Substitutions in a minibinder against a Runella endonuclease domain

A tryptophan on a loop, next to hydrophobic strands, was the landmark of this site on a PD(D/E)XK endonuclease domain-containing protein from Runella. The binder was a helical miniprotein of 63 residues. Every structure and outcome here came from computation, and no affinity was measured.

Target sequence: MMAEFLMKGWNVAIPEVDIGDDIFVVKDEEGTLRKVQVKTSRGKATKKGYTAQFSASEFNLANIGPVVGHYVFIVRLDDDTWSKPVIIRQDVLNQMYEDGEVGSLAGKTIVFSFKYTQNGDKVICLKKDLSAFINDYVDFPQLVH

Starting binder: SNPSFTPEEVASILIGLTMVLEDLRRKGKEKRVEEIIEALEEAENSLEFMALARRFIEEVRAQ

This is the structural model for those sequences.
């Protein structure tokens, strides 16, 4: 069952069924609702760096709607060590998926397999270099009183 | 006007909260996770939520 945080004028949801998947709804400075989905995965060490797999609903990814969405991907490397976040707008991620550049469909779920360099400064998914999305806060929502 | 939480601050808080809650669950500290979630659910607005979340992130990371 998905846990939801309800803020005044906002909906925040944390999916308890998928460990580490949190869904937040944030109202930005212009009053536009923004959906933020934080995906976590346990990294697997390789000779060249690390890999991690993330899942997303195909239906939800394609549902651009009026709510501006972001996906945030973070990898747990050790008990106390996490990767830098990869931050991608939902419409951008969906377009890359529809173009065949990222992700593989398994039933109703898209699996994204990320390959990081050892220092975490470069990340590739399938055919696409996603390194420009590392720490990409530019279009992330902000709050104004 | 100047924002109360910039884009980087909002992202850091949401990401940090996710990390902290996952770390607590992995260490078997479910009671602490439940306490944090209950406190966040009592926030009356997004500014209160973000301020509380930031405080919890700092408290857990300081331990």
């Amino acid at each position: 069952m998905m846990a939801e945080f309800l803020m005044k004028g906002w909906n925040v949801a944390i999916p308890e069924v998928d460990i580490g998947d949190d869904i937040f709804v944030v109202k930005d400075e212009e009053g536009t609702l923004r959906k933020v989905q934080v995906k976590t995965s346990r990294g697997k060490a390789t000779k060249k760096g690390y890999t991690a797999q993330f899942s997303a609903s195909e239906f939800n990814l394609a549902n651009i709607g009026p709510v501006v969405g972001h996906y945030v991907f973070i990898v747990r490397l050790d008990d106390d060590t996490w990767s830098k976040p990869v931050i991608i707008r939902q419409d951008v991620l969906n377009q890359m998926y529809e173009d065949g550049e990222v992700g593989s469909l398994a039933g109703k779920t898209i699996v994204f397999s990320f390959k990081y360099t050892q220092n975490g400064d470069k990340v590739i998914c399938l055919k696409k270099d996603l390194s420009a999305f590392i720490n990409d806060y530019v279009d992330f929502p902000q709050l104004v009183h | 006007s100047n924002p109360s939480f910039t884009p980087e601050e909002v992202a850091s808080i949401l990401i940090g909260l996710t990390m902290v809650l996952e770390d607590l669950r992995r260490k078997g500290k479910e009671k602490r996770v439940e306490e944090i979630i209950e406190a966040l659910e009592e926030a009356e607005n997004s500014l209160e939520f973000m301020a509380l979340a930031r405080r919890f992130i700092e408290e857990v990371r300081a331990q």

In the starting model, the binder's first helix ran from the target's Phe140 to that tryptophan, Trp82, while its N-terminal loop and third helix met the target's Leu143. Each variant was compared with its parent, the best design up to that point.

1. M19E changed a methionine in the binder's first helix that lay against the target's Ile74 and Trp82. The modelled interaction got much weaker. No reliable binding arrangement emerged, probably because a carboxylate is costly to bury against nonpolar side chains.

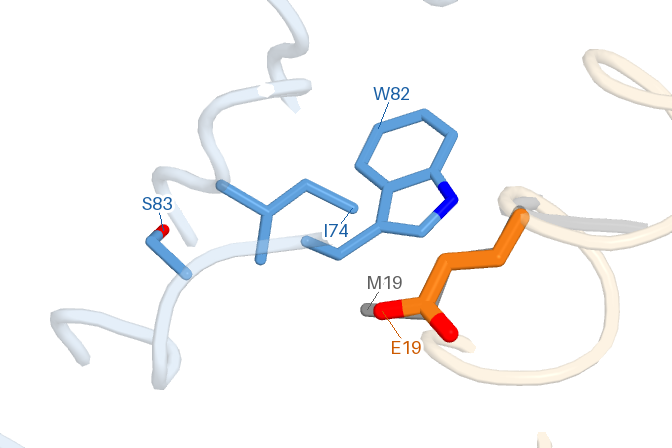
M19E, laid onto the parent's pose near target Ile74, Trp82 and Ser83, with the old side chain gray, the new one orange and target residues blue. Each close-up shows one of several predicted models, with close polar atoms joined by dashes; the text counts only contacts that most of the models share.

2. L17G, M19R and L47I came together. The binder's Leu17 had touched target Phe24, Met19 had touched Ile74 and Trp82, and Leu47 had touched Leu143 and His145. This variant ranked far lower. It docked differently, with Gly17 making no stable contact, Ile47 against the target's Gln142 and Leu143, and Arg19 beside the target's Arg76. Charge repulsion and lost packing were both plausible causes.

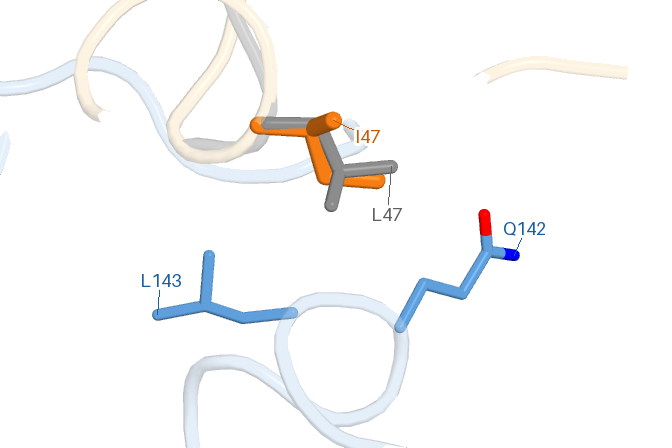
L47I near target Gln142 and Leu143, with the parent laid onto the new pose.

3. I15Y replaced a first-helix isoleucine nestled against the target's Val72, Ile74 and Pro85. Predicted affinity fell sharply. The binder shifted, and the tyrosine kept Ile74 and Pro85 but lost Val72, suggesting that the ring was too bulky for this spot.

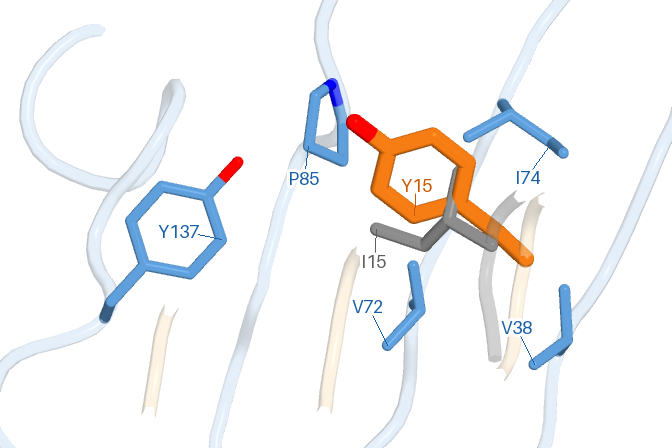
I15Y among target Val38, Val72, Ile74, Pro85 and Tyr137.

4. A11F enlarged a binder alanine that faced the target's Tyr137 and Phe140. The predicted effect was negative. Although the new ring also reached the target's Val36, His70, Val72 and Ile87, the binder moved and its Phe5 stopped packing against Leu143. The added contacts apparently did not pay for the displacement.

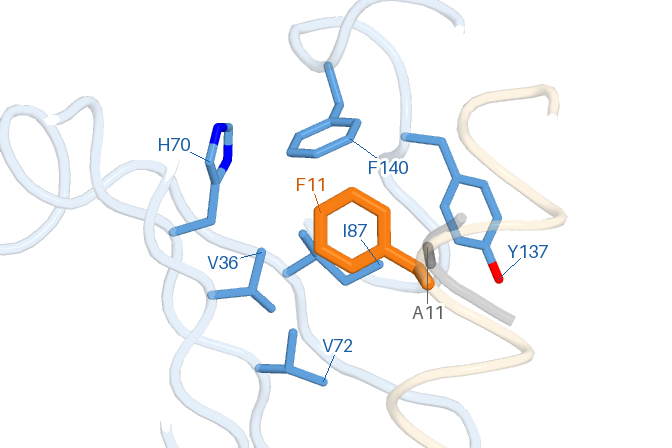
A11F with target Val36, His70, Val72, Ile87, Tyr137 and Phe140.

5. The next variant combined L14F, L17N and E44K. Binder Leu14 had rested on target Phe24 and Val36, Leu17 on Phe24, and the loop residue Glu44 had only grazed Lys8. It ranked far below the parent and had no dependable pose. Crowding at position 14 or polarity at 17 may have spoiled the packing around Phe24, but the substitutions were not separated.

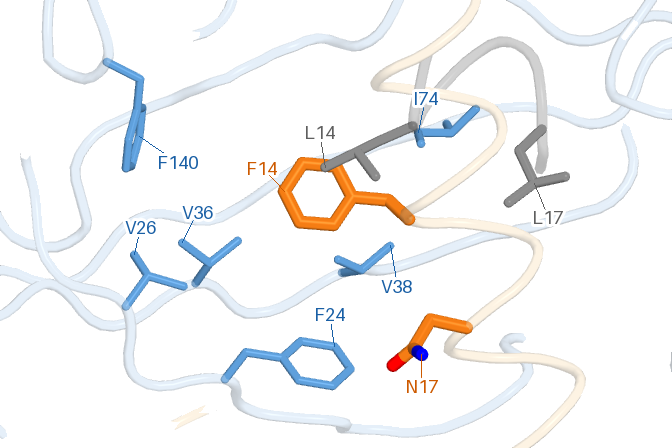
L14F and L17N near target Phe24, Val26, Val36 and Val38.

6. F5L lay in the binder's N-terminal loop, where phenylalanine packed against target Leu143 and shared a backbone hydrogen bond with it. The modelled interaction got stronger, and this variant became the parent. Leucine preserved both contacts, while binder Pro7 gained target Pro141 and binder Val10 gained Leu143. The smaller side chain perhaps let the target's tail settle closer.

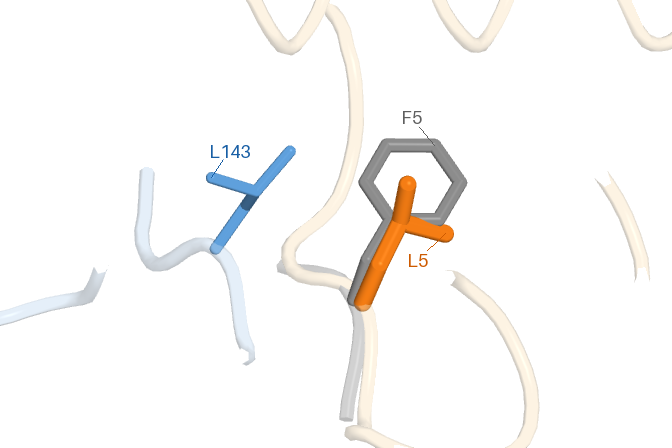
F5L beside target Leu143.

7. S46D altered a serine in the binder's third helix that touched target Leu143. Predicted affinity fell. The aspartate kept Leu143, reached the target's Trp10 and hydrogen-bonded to the backbone of its Lys27. Elsewhere, binder Thr18 lost its hydrogen bond to target Asp22 and binder Ser4 left Val144, losses that may have offset the gains.

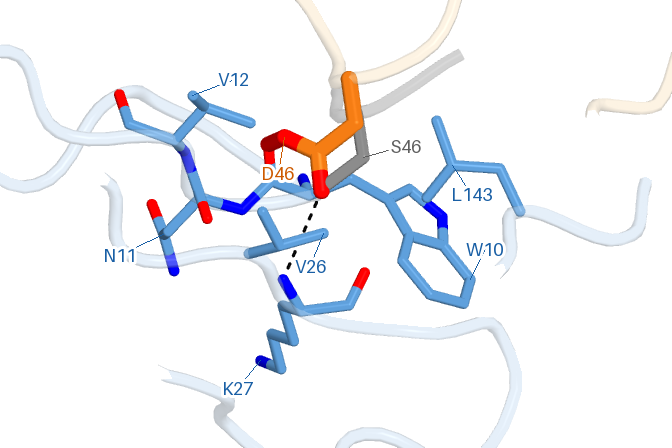
S46D with target Trp10, Val26, Lys27 and Leu143.

8. E44P changed the binder's loop glutamate, which in this parent just brushed target Trp10. The ranking was essentially unchanged, and the parent was kept. Proline made no lasting target contact, consistent with a peripheral position.

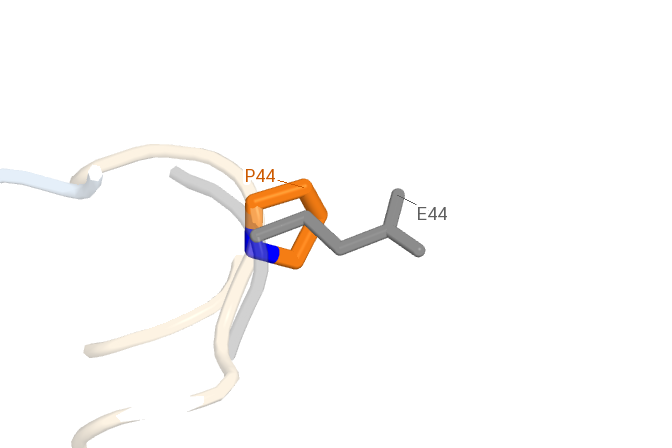
E44P, with no target residue near enough to be drawn.

9. L5F, P7R and S46D were made at once. Binder Leu5 and Ser46 had contacted target Leu143, while Pro7, early in the first helix, had lain against Tyr137, Phe140, Pro141 and Gln142. The predicted effect was positive, and all three were carried forward. In a shifted pose, Arg7 formed a salt bridge with target Glu29 and a hydrogen bond to the Phe140 backbone. Phe5 held Leu143, and Asp46 again bonded to the target's Lys27 backbone. Arginine's long polar reach was a tempting explanation, since the other substitutions had not been favored individually, but P7R was never tested alone.

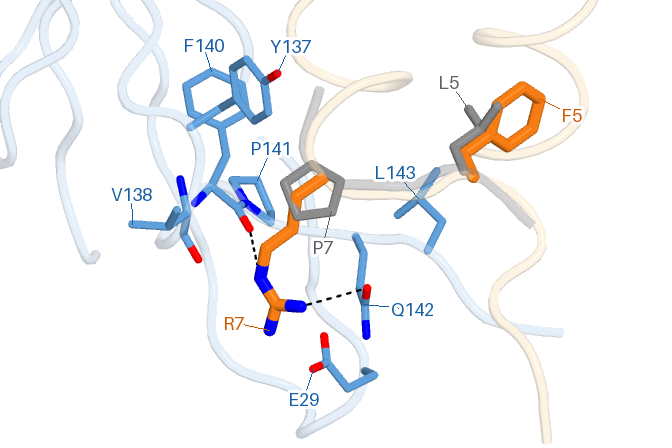
P7R and L5F with target Glu29, Phe140, Gln142 and Leu143.

10. F5L, V10I and I15T followed. Binder Phe5 had contacted target Leu143, Val10 had touched Phe140 and Pro141, and Ile15 had touched Val72, Ile74 and Pro85. The modelled interaction weakened greatly. Leu5 kept its contacts, Ile10 traded Pro141 for Gln142 and Leu143, and Thr15 retained only Ile74. Binder Glu22 also lost target Thr40 and Arg76. The small, polar threonine probably underfilled its site, though Ile10 could have contributed too.

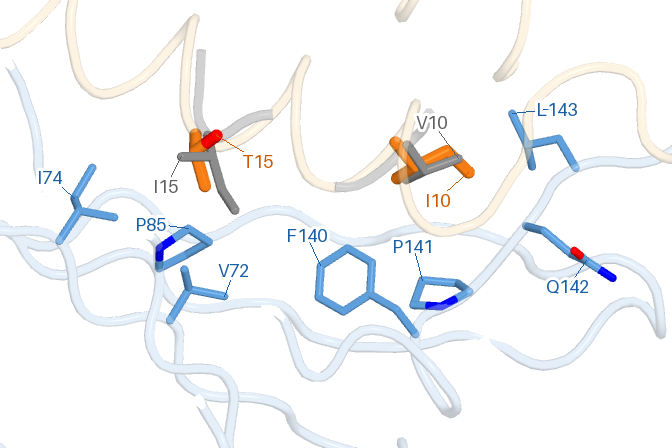
V10I and I15T with target Val72, Ile74, Pro85, Phe140 and Pro141.

11. L14I, R26M and D46N involved binder Leu14, on target Phe24 and Val36; Arg26, near Arg76 and salt-bridged to Asp80; and Asp46, against Met7, Leu143 and the Lys27 backbone. Predicted affinity held about level, so the parent stayed. Ile14 kept leucine's partners, Met26 touched Arg76, and Asn46 met Val26 and Leu143. The salt bridges of binder positions 7 and 26 vanished, perhaps balanced by relieved repulsion and a new bridge from binder Asp23 to target Arg76.

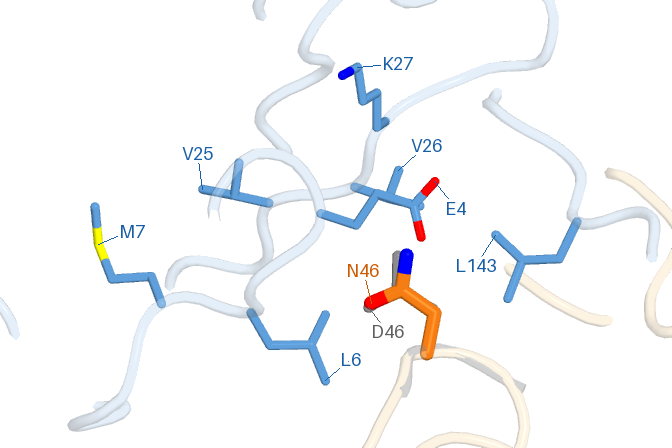
D46N with target Met7, Val26, Lys27 and Leu143.

12. V10I was combined with D23P and E41D. Binder Val10 had touched target Phe140 and Pro141, Asp23 had hydrogen-bonded to Trp82 close to Asp80, and Glu41, in the second helix, had skimmed Glu4. The variant ranked much lower. Ile10 added Gln142 and Leu143, Asp41 remained marginal, and Pro23 had no stable target contact. Proline may have distorted the helix, as neighboring Glu22 lost target Thr40, but its share of the decline was unknown.

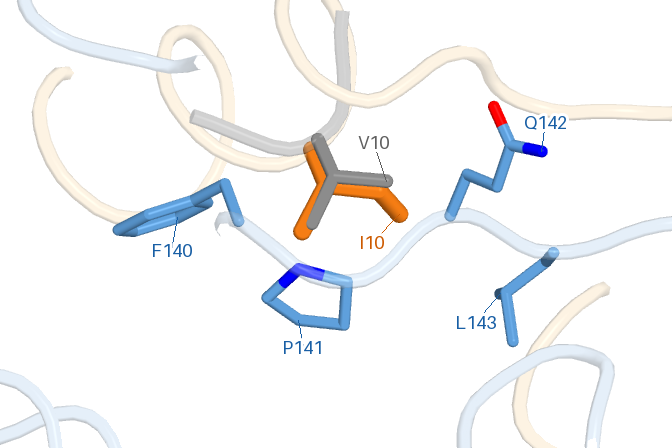
V10I beside target Phe140, Pro141, Gln142 and Leu143.

13. L21T replaced a first-helix leucine that scarcely reached the target's Phe5. Predicted affinity rose, making this the new parent. The threonine had only a glancing contact with target Asp22, so the contacts did not explain the gain.

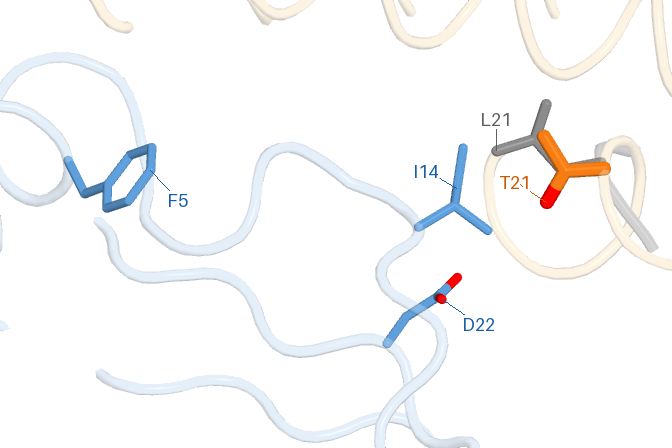
L21T near target Phe5, Ile14 and Asp22.

14. V10I was then made alone, at the binder valine lying against target Phe140 and Pro141. The predicted effect was strongly negative. Isoleucine exchanged Pro141 for Leu143, binder Arg7 lost its bridge to target Glu29, and binder Asp23 lost its bond to Trp82. An extra methylene seemed enough to disturb the fit, which may also help explain variants 10 and 12.

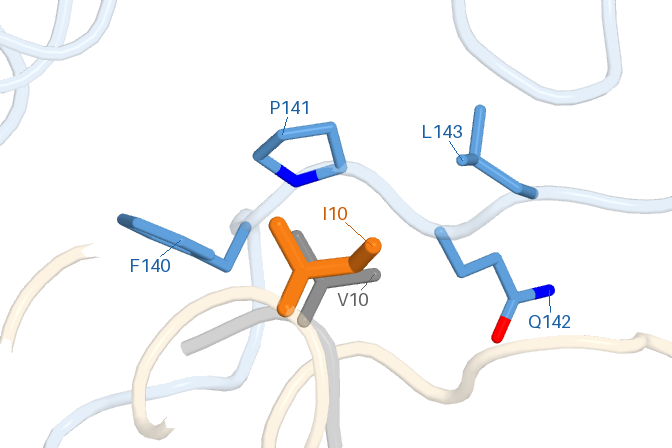
V10I with target Phe140, Pro141, Gln142 and Leu143.

15. M19D returned to the binder methionine against target Ile74 and Trp82. The modelled interaction became far weaker. Aspartate still touched Trp82 and formed a salt bridge with target Arg76, but Ile74 was lost, the binder shifted, and its Thr18 left target Asp22. An ion pair apparently could not replace the nonpolar packing.

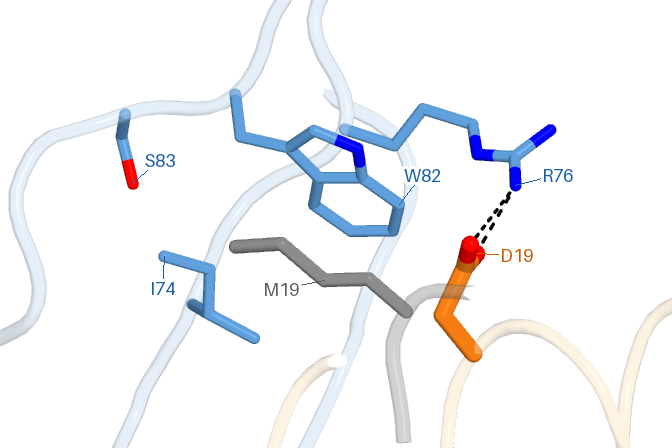
M19D with target Ile74, Arg76, Trp82 and Ser83.

16. E8Q, A11L and M19N all lay in the binder's first helix. Glu8 had touched target Tyr137, Ala11 had touched Tyr137 and Phe140, and Met19 had touched Ile74 and Trp82. Predicted affinity dropped steeply, and no credible pose remained. Bulk at position 11 and polarity at 19 both echoed earlier losses, although neither was isolated here.

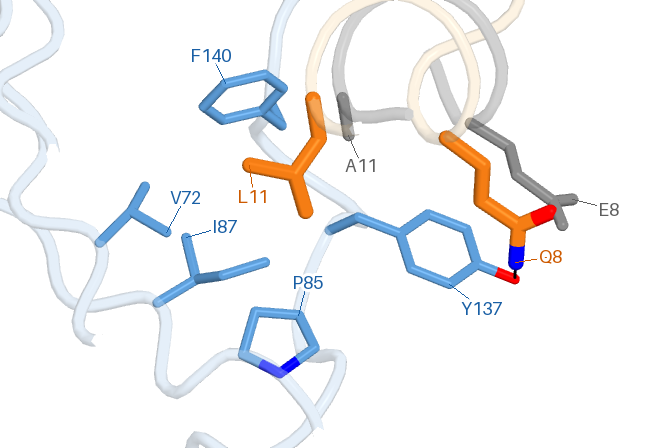
A11L and E8Q near target Val72, Pro85, Ile87, Tyr137 and Phe140.

17. R25L changed a first-helix arginine with no consistent target contact. This variant ranked far below its parent. Leucine made no such contact either, yet binder Val10 lost target Pro141, Thr18 stopped packing on Asp22, and Glu22 left Trp82. The effect was presumably indirect, and its cause was unclear.

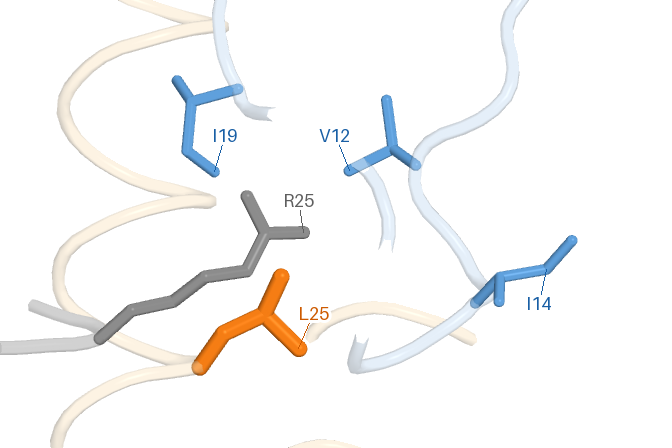
R25L with target Val12, Ile14 and Ile19.

The best design overall was variant 13. It carried P7R, L21T and S46D, with Phe5 restored, and ranked far above the start with a confidently predicted interface.

Final binder: SNPSFTREEVASILIGLTMVTEDLRRKGKEKRVEEIIEALEEAENDLEFMALARRFIEEVRAQ

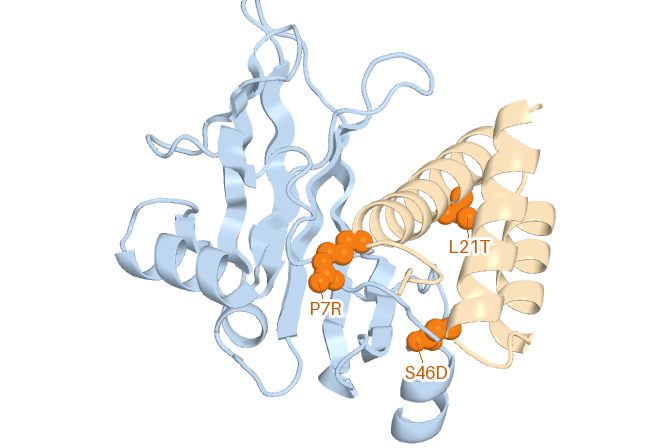
The final complex, with the target pale blue, the binder pale orange and side chains that differ from the start as orange spheres.

For this target, the predictions favored a closely fitted nonpolar face on the binder's first helix. That meant valine at position 10 against target Phe140, a small residue at 11 by Tyr137, aliphatic side chains at 14 and 17 over Phe24, isoleucine at 15 against Val72, Ile74 and Pro85, and methionine at 19 between Ile74 and Trp82. Binder position 5 accepted phenylalanine or leucine, keeping its backbone bond to target Leu143.

Polar contacts surrounded this face in the best model: binder Arg7 with target Glu29 and nearby backbone, Thr18 with Asp22, Glu22 with Thr40 and Arg76, and Asp23 with Trp82. None was tested in isolation. The predictions also favored threonine over leucine at binder position 21 and arginine over leucine at 25, despite little direct contact. They argued against added bulk at 10, 11 or 15, and against charge at 19, even where it offered a salt bridge.